The target was a pyridoxamine 5'-phosphate oxidase family protein from Rothia.

Target sequence: MVENPIKNLTEERCWELLEAHEFGRLALAVGGEVDIYPVNYVAHGQKIYFRTAEGQKLSEVVISRKAAFEIDEIVDGTARSVVVHGNAQWLTSEADLTAVEALGLRTYAPTYKTNWVEVEPTSVSGREFEIGEEPTDEL

Starting minibinder sequence: GALKKMAKYLLSLSKEEAEEIIESLHENYGEALNVEFDPKTGNYVFKKESTRRGEILLKILRVMQESIDALASGETEKVREKYINQ

Here is the predicted structure of the unmutated complex.
Amino acid sequence: MVENPIKNLTEERCWELLEAHEFGRLALAVGGEVDIYPVNYVAHGQKIYFRTAEGQKLSEVVISRKAAFEIDEIVDGTARSVVVHGNAQWLTSEADLTAVEALGLRTYAPTYKTNWVEVEPTSVSGREFEIGEEPTDEL
Amino acid sequence: GALKKMAKYLLSLSKEEAEEIIESLHENYGEALNVEFDPKTGNYVFKKESTRRGEILLKILRVMQESIDALASGETEKVREKYINQ
């Protein structure tokens, strides 16, 4: 009997992975059209934070609110991924802005970004598997 | 752009659905960013001094209000030309 090659990660492990990385993919949808944005982020307090300039990304956050966020890694032949579904919120209050500025987010893009967005999760899930040939049905 | 995608989305909704979205935006951000609806102009304005984030919100709310007005009248050509057919 072939062992199940894909394992589900616990929620705790998912957050450990999210906290260990700083770069991911944000998916936003308006009117059935989905856009994917690479973002530099920080995971803190079981929420996702990123900065953005004014533009399409921020507009979609404000209108849709719904977001998906994803990270992945391949380490020593093991692939892992985490997907977060949640509600995105533009942070506008002084208290919120003070708190997130303390997180020390590093940006990779050379553009000035002054708007913080928080993703409050509604679900988190992760998977891992060993990279190799696809299993056959004969086993 | 962003304004095109927003107008396309809003014109695909019922009037009631579009009004719920703009009401939610106003509830979430309007007071904090000094933005209110002005019945004289039929659109959103600052109720106090402008703020940078308030200017961002105003751009969004104005596209939305114009789209809602177009849905209500059944005459969407101006919104489509202004935001979509560019």
């Amino acid at each position: 009997m072939v062992e199940n090659p894909i394992k589900n990660l616990t929620e705790e492990r998912c957050w450990e992975l999210l906290e260990a990385h700083e770069f991911g993919r944000l998916a936003l949808a308006v009117g059935g059209e989905v856009d994917i944005y690479p973002v530099n982020y920080v995971a803190h307090g079981q929420k996702i934070y990123f900065r953005t300039a004014e533009g399409q990304k921020l507009s979609e956050v404000v209108i849709s609110r719904k977001a998906a966020f994803e990270i992945d890694e391949i380490v020593d032949g093991t692939a892992r991924s985490v997907v977060v579904h949640g509600n995105a919120q533009w942070l506008t209050s002084e208290a919120d802005l003070t708190a997130v500025e303390a997180l020390g987010l590093r940006t990779y893009a050379p553009t000035y970004k002054t708007n913080w967005v928080e993703v409050e999760p509604t679900s988190v899930s992760g998977r891992e598997f060993e990279i190799g040939e696809e299993p056959t049905d004969e086993l | 752009g962003a304004l095109k995608k927003m107008a396309k989305y809003l014109l695909s909704l019922s009037k009631e659905e579009a009004e719920e979205i703009i009401e939610s935006l106003h509830e979430n951000y309007g007071e904090a960013l000094n933005v209110e609806f002005d019945p004289k102009t039929g659109n959103y304005v600052f109720k106090k001094e402008s703020t940078r984030r308030g200017e961002i919100l105003l751009k969004i709310l104005r596209v939305m209000q114009e789209s809602i007005d177009a849905l209500a009248s059944g005459e969407t050509e101006k919104v489509r030309e202004k935001y979509i057919n560019q």

Every structure and every effect on binding described here was computed from a predicted interface, and none was measured.

## Mutant 1: I60Y

I60Y, in the binder's third helix, was predicted to strengthen binding greatly. The isoleucine had rested on target V62 and I63, whereas the tyrosine lay against S59 and V62 of the same target helix. The binder's first helix adjusted too, with A2 moving from target Q56 to G55 and K5 settling against target Q56 and E60. The longer aromatic side chain probably covered this surface better. This mutant became the parent sequence.

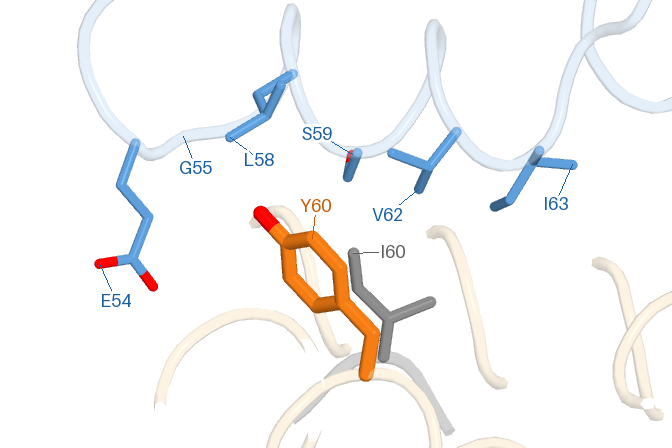
I60Y beside target E54, G55, L58, S59, V62 and I63, with the old side chain gray, the new one orange and the target residues blue. In every panel, a dashed line is a polar contact in that particular model; the text goes by what most predictions agree on, which may be fewer bonds.

## Mutant 2: S24T+Y60I

S24T+Y60I was expected to be a much weaker binder than the parent sequence. T24, in the second helix, only grazed target R65, where the serine had made no steady contact. I60 kept target V62 but lost S59, and the adjustments in the first helix were undone. Since this reversed the previous replacement, losing the tyrosine was the likely cause.

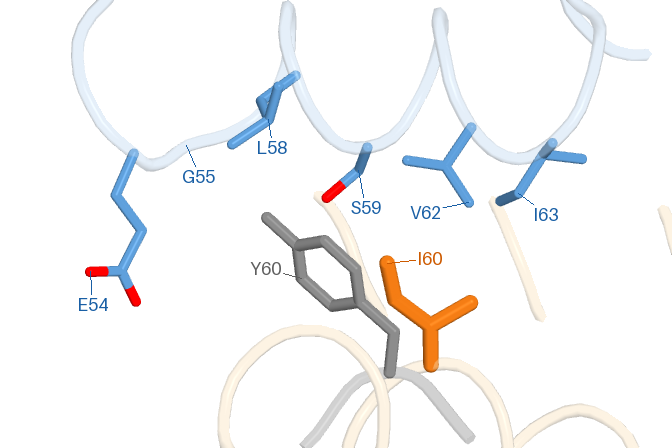
Y60I with target E54, G55, L58, S59, V62 and I63.

## Mutant 3: Y29F+L33V

Together, Y29F+L33V were predicted to impair binding. Y29, in the second helix, had touched target V62, W90 and T92 and hydrogen-bonded to the W90 backbone. Phenylalanine, lacking the hydroxyl, lost that bond along with the V62 contact. In the following binder loop, the shorter V33 still met target T92 but no longer reached W90. Both replacements loosened the hold around this tryptophan, so either could have been responsible.

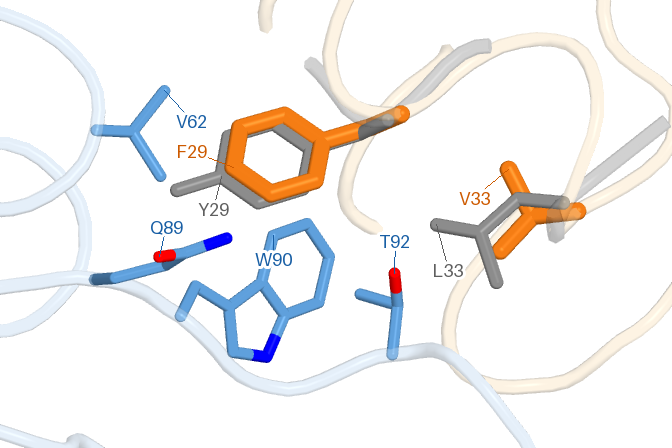
Y29F+L33V beside target V62, Q89, W90 and T92.

## Mutant 4: A2G+L33Y

Predicted binding was essentially unchanged by A2G+L33Y, and the parent sequence was kept. A2 had sat against target G55, while glycine only brushed that region. Y33 lay on target W90 and T92 just as the leucine had, suggesting that this loop position had room for a ring but little to gain from one.

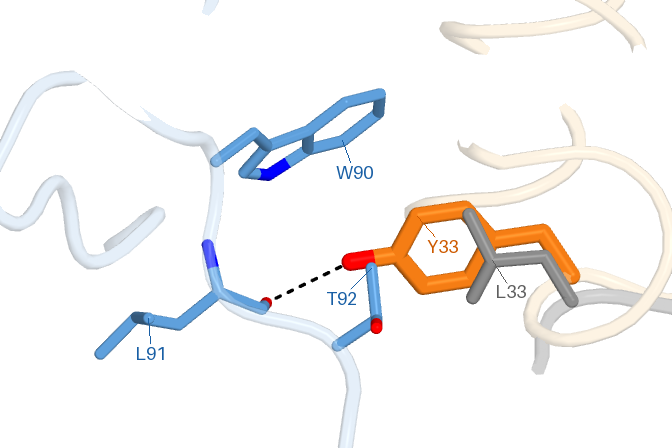
L33Y next to target W90, L91 and T92.

## Mutant 5: Y9F

The Y9F mutant was expected to bind about as well as the parent sequence and was not carried forward. From the first helix, either ring lay against target V30, G31 and I63. The hydroxyl therefore seemed dispensable, as would suit such a nonpolar patch. Elsewhere, binder Y60 picked up a hydrogen bond to target E54.

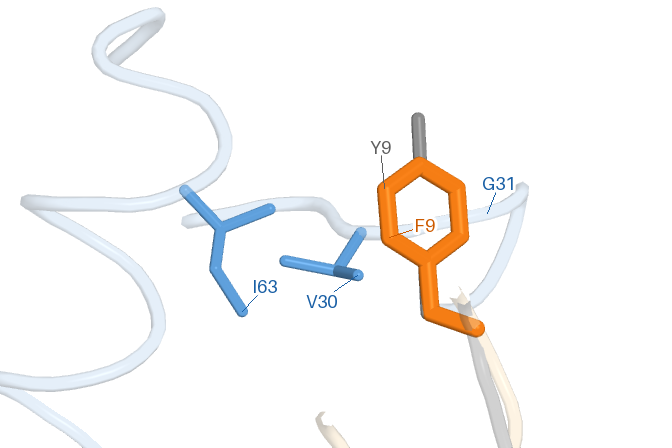
Y9F against target V30, G31 and I63.

## Mutant 6: A32D+R52I

A32D+R52I was predicted to improve binding and became the parent sequence. In the loop after the second helix, A32 had scarcely reached target T92. The aspartate fitted against T92 and S93, hydrogen-bonding to the former and to the backbone of the latter. In the third helix, position 52 exchanged a contact with target K113 for one with Y112. The polar match at position 32 looked the likelier source of the gain, though this pair alone could not establish that.

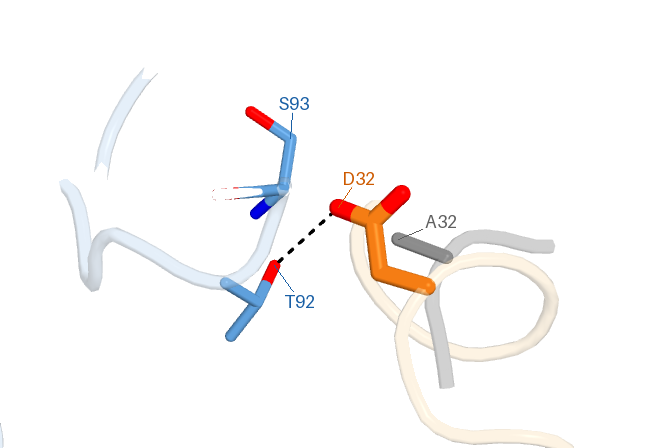
A32D beside target T92 and S93.

## Mutant 7: E36K+K59N

With E36K+K59N, binding was predicted to weaken sharply. Position 36, on the binder's first strand, made no steady contact with the target as either residue. K59, in the third helix, had formed a salt bridge with target E54, which the shorter, neutral asparagine could not replace. That loss was the most direct explanation, although the charge reversal at position 36 might have contributed indirectly.

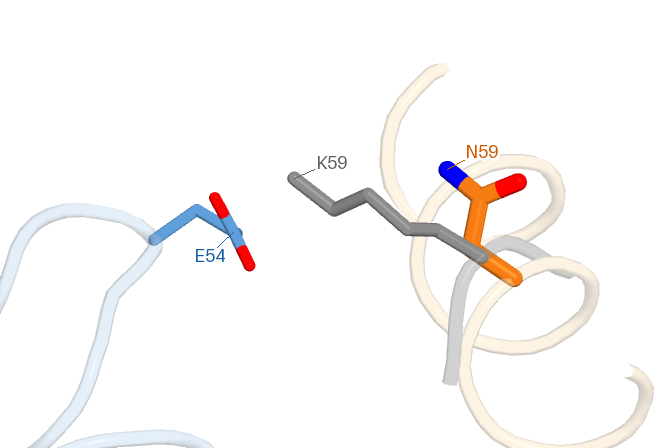
K59N with target E54.

## Mutant 8: D32N+Y60I

The D32N+Y60I mutant was expected to be a weaker binder. N32 stayed against target S93 but lacked the aspartate's hydrogen bonds. Y60 had spanned target E54, S59 and V62 and hydrogen-bonded to E54, and of these the isoleucine retained only V62. The earlier results at position 60 pointed to the missing tyrosine, without excluding a share for D32N.

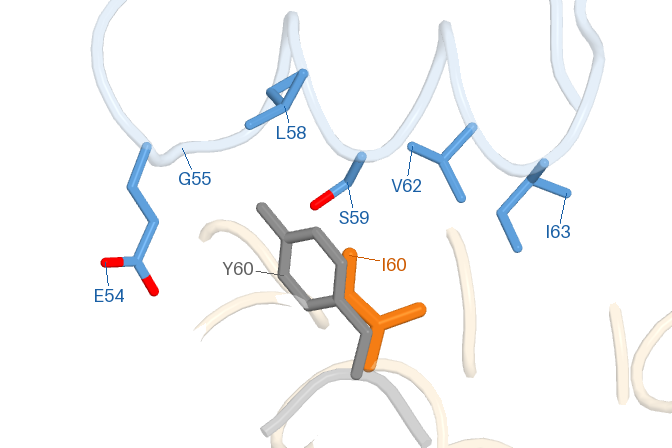
Y60I among target E54, G55, L58, S59, V62 and I63.

## Mutant 9: Y9W+D32S

Y9W+D32S was predicted to impair binding. The tryptophan met the same target residues as the tyrosine, V30, G31 and I63, while nearby binder K5 stopped lying against target E60. S32 kept a hydrogen bond to target T92 but lost touch with S93. Serine may have been too short or tryptophan too bulky, and the two effects could not be separated.

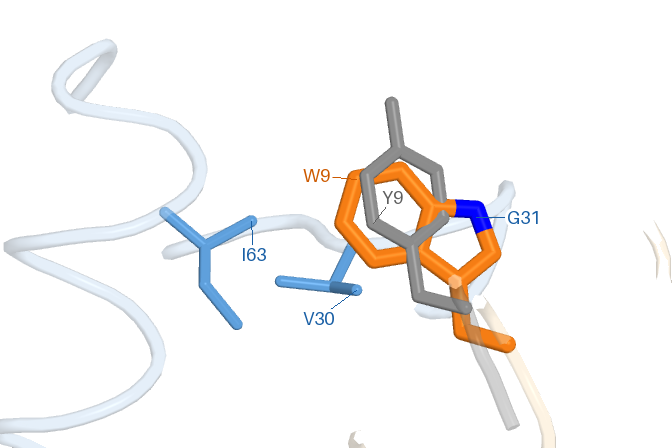
Y9W beside target V30, G31 and I63.

## Mutant 10: D32N

On its own, D32N left predicted binding about the same, and the parent sequence kept its aspartate. The asparagine sat against target T92 and S93 and hydrogen-bonded to T92, giving up only the bond to the S93 backbone. Neither that bond nor the negative charge appeared essential. This also made Y60I the probable cause of the decline in mutant 8.

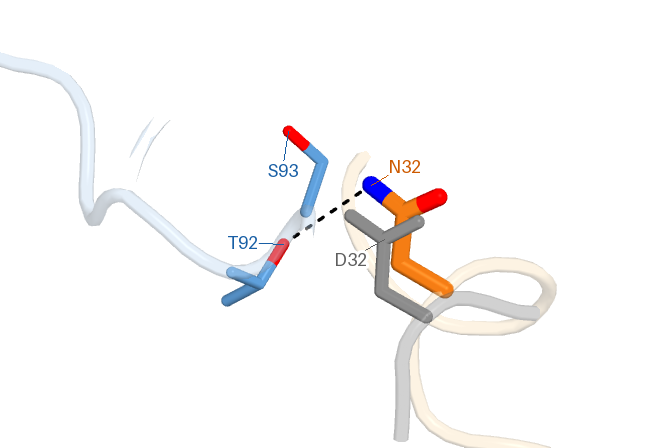
D32N next to target T92 and S93.

## Mutant 11: D32L

D32L was predicted to weaken binding substantially. Leucine, which has no polar group on its side chain, lost the hydrogen bonds, left target S93 and lay on W90 and T92 instead. Its binder neighbor L33 lost both of those residues, and binder R53 lost a hydrogen bond to the backbone of target T114. A hydrophobic residue at position 32 apparently competed for a surface that L33 already occupied.

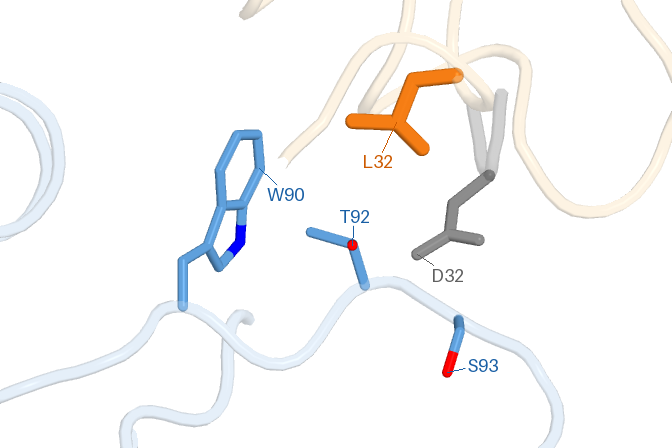
D32L with target W90, T92 and S93.

## Mutant 12: D32N+I52R

No appreciable change in binding was predicted for D32N+I52R, so the parent sequence stood. N32 again touched target T92 and S93 and hydrogen-bonded to T92. The restored R52 had no steady partner, whereas I52 had rested on target Y112. Because the outcome matched that of D32N alone, position 52 seemed to matter little, and the gain in mutant 6 most likely came from A32D.

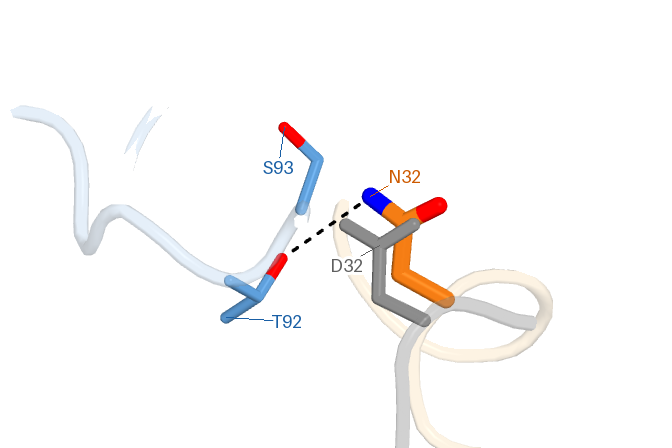
D32N in the double mutant, beside target T92 and S93.

## Mutant 13: M6I+L25A

M6I+L25A was expected to be a stronger binder and was adopted as the parent sequence. In the first helix, I6 kept the methionine's contacts with target S59 and I63. In the second, A25 only skimmed target V62, on which the leucine had rested. Meanwhile, binder I21 and M64 both came against target I63. The more compact side chains may have let the helices close around that residue, but neither replacement was tested alone.

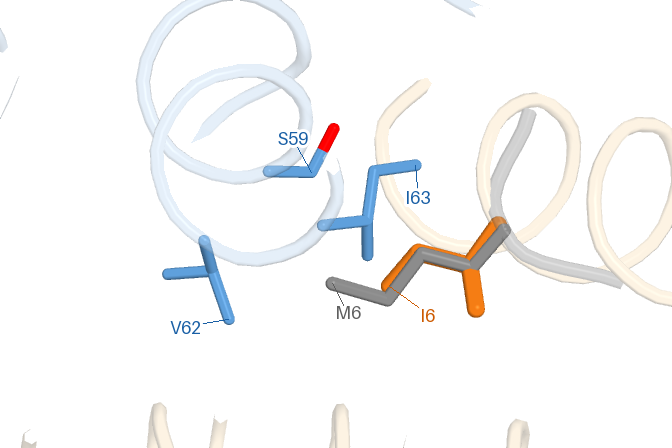
M6I beside target S59, V62 and I63.

## Mutant 14: F46L

F46L made little difference to predicted binding and was not retained. On the binder's second strand, neither phenylalanine nor leucine had any lasting contact with the target. Exchanging one hydrophobic residue for another there presumably left the binding face undisturbed.

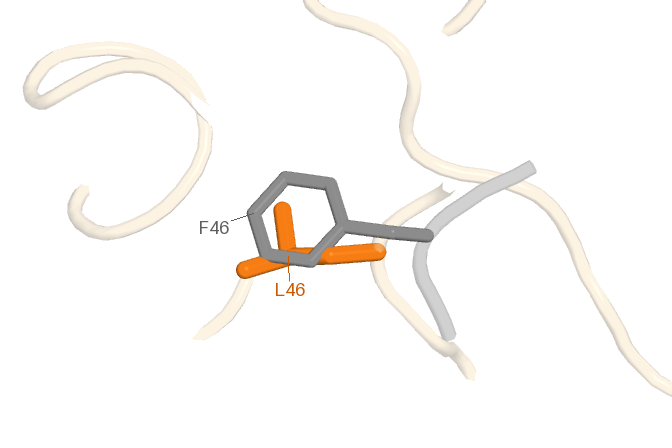
F46L, with no target residue close enough to be drawn.

## Mutant 15: N28E

The single replacement N28E was predicted to impair binding severely. N28, in the second helix, had made only glancing contact with target R65. A glutamate might have paired with that arginine, but E28 found no steady partner, and binder M64 also came away from target I63. These modest changes in contact did not explain so large an effect.

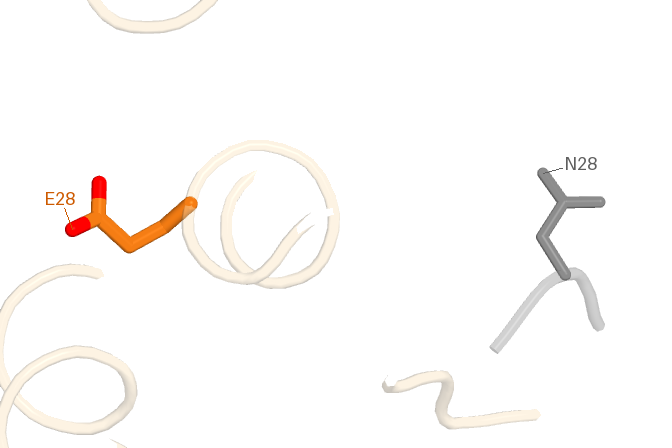
N28E, with the old binder laid onto the new pose and no target residue close enough to be drawn.

## Mutant 16: D32E

With D32E, binding was expected to stay about level, and the parent sequence remained as it was. The longer glutamate lost target T92 and the hydrogen bonds but still lay against S93. Those bonds were therefore unlikely to be the whole story. What aspartate, asparagine and glutamate shared was a polar side chain that reached S93, a contact that alanine, serine and leucine all lacked.

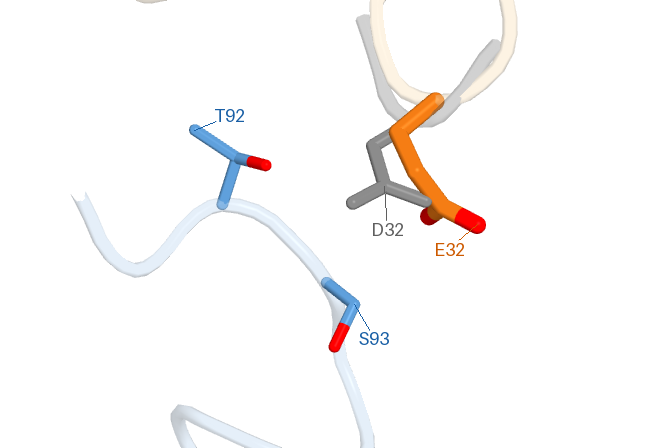
D32E alongside target T92 and S93.

## Mutant 17: G1Y+Y60Q

G1Y+Y60Q was expected to be a far weaker binder. The complex could not be modelled reliably, so the new side chains' contacts were unknown. In the parent sequence, G1 at the binder's N-terminus had merely brushed target Q56. Y60 had lain across target E54, L58, S59 and V62, hydrogen-bonding to E54 and the G55 backbone. Removing so well seated a ring was the likelier cause, though added bulk at the terminus could not be ruled out.

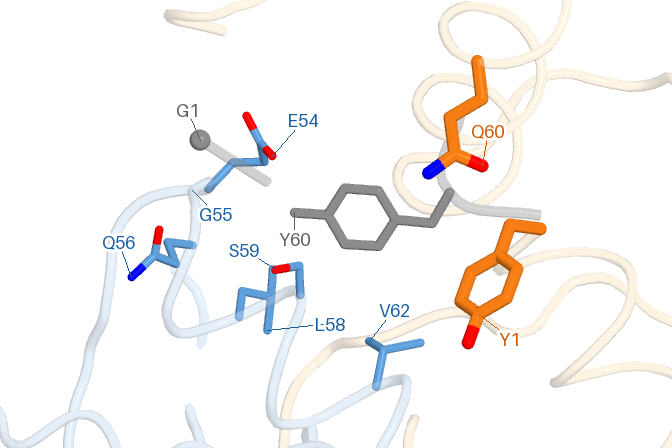
G1Y+Y60Q laid onto the pose of the parent sequence, with target E54, G55, Q56, L58, S59 and V62.

## The best design and what the predictions favor

The best design was mutant 13, which carried M6I+L25A+A32D+R52I+I60Y relative to the start. It was predicted to bind far more strongly than the starting sequence, and its interface was modelled with confidence.

Final sequence: GALKKIAKYLLSLSKEEAEEIIESAHENYGEDLNVEFDPKTGNYVFKKESTIRGEILLKYLRVMQESIDALASGETEKVREKYINQ

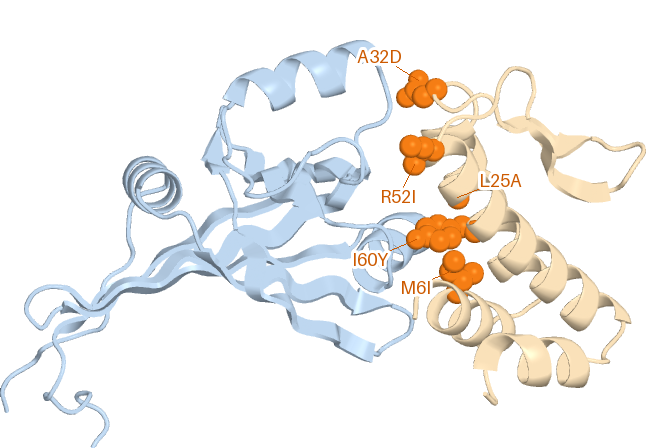
The whole final complex, with the target pale blue, the binder pale orange and the side chains that differ from the start as orange spheres.

Most clearly, the predictions favor tyrosine at binder position 60, where it can cover the target helix around S59 and V62 and hydrogen-bond to target E54. Beside it, they appear to favor a lysine at position 59 to pair with the same glutamate. At position 32 they favor a polar side chain that reaches target S93, with aspartate, asparagine and glutamate serving about equally.

The target's hydrophobic residues suit nonpolar partners that do not crowd one another. In the best model, binder I6, Y9, I21 and M64 surrounded target I63, with isoleucine at 6 and alanine at 25 favored as a pair, and phenylalanine an acceptable ring at 9. Binder Y29, L33, R53, I56 and L57 enclosed target W90, with Y29 also bonding to its backbone. Lysines on the first helix complemented an acidic patch, K5 pairing with target E33, D35 and E60, and K8 with E33, though neither lysine was varied.

Binder positions 46 and 52 tolerated the replacements tried. The predictions argue against isoleucine at 60, leucine at 32 and glutamate at 28. They also disfavor Y29F+L33V, E36K+K59N, Y9W+D32S and G1Y+Y60Q, although the share of each replacement within those pairs remained unresolved.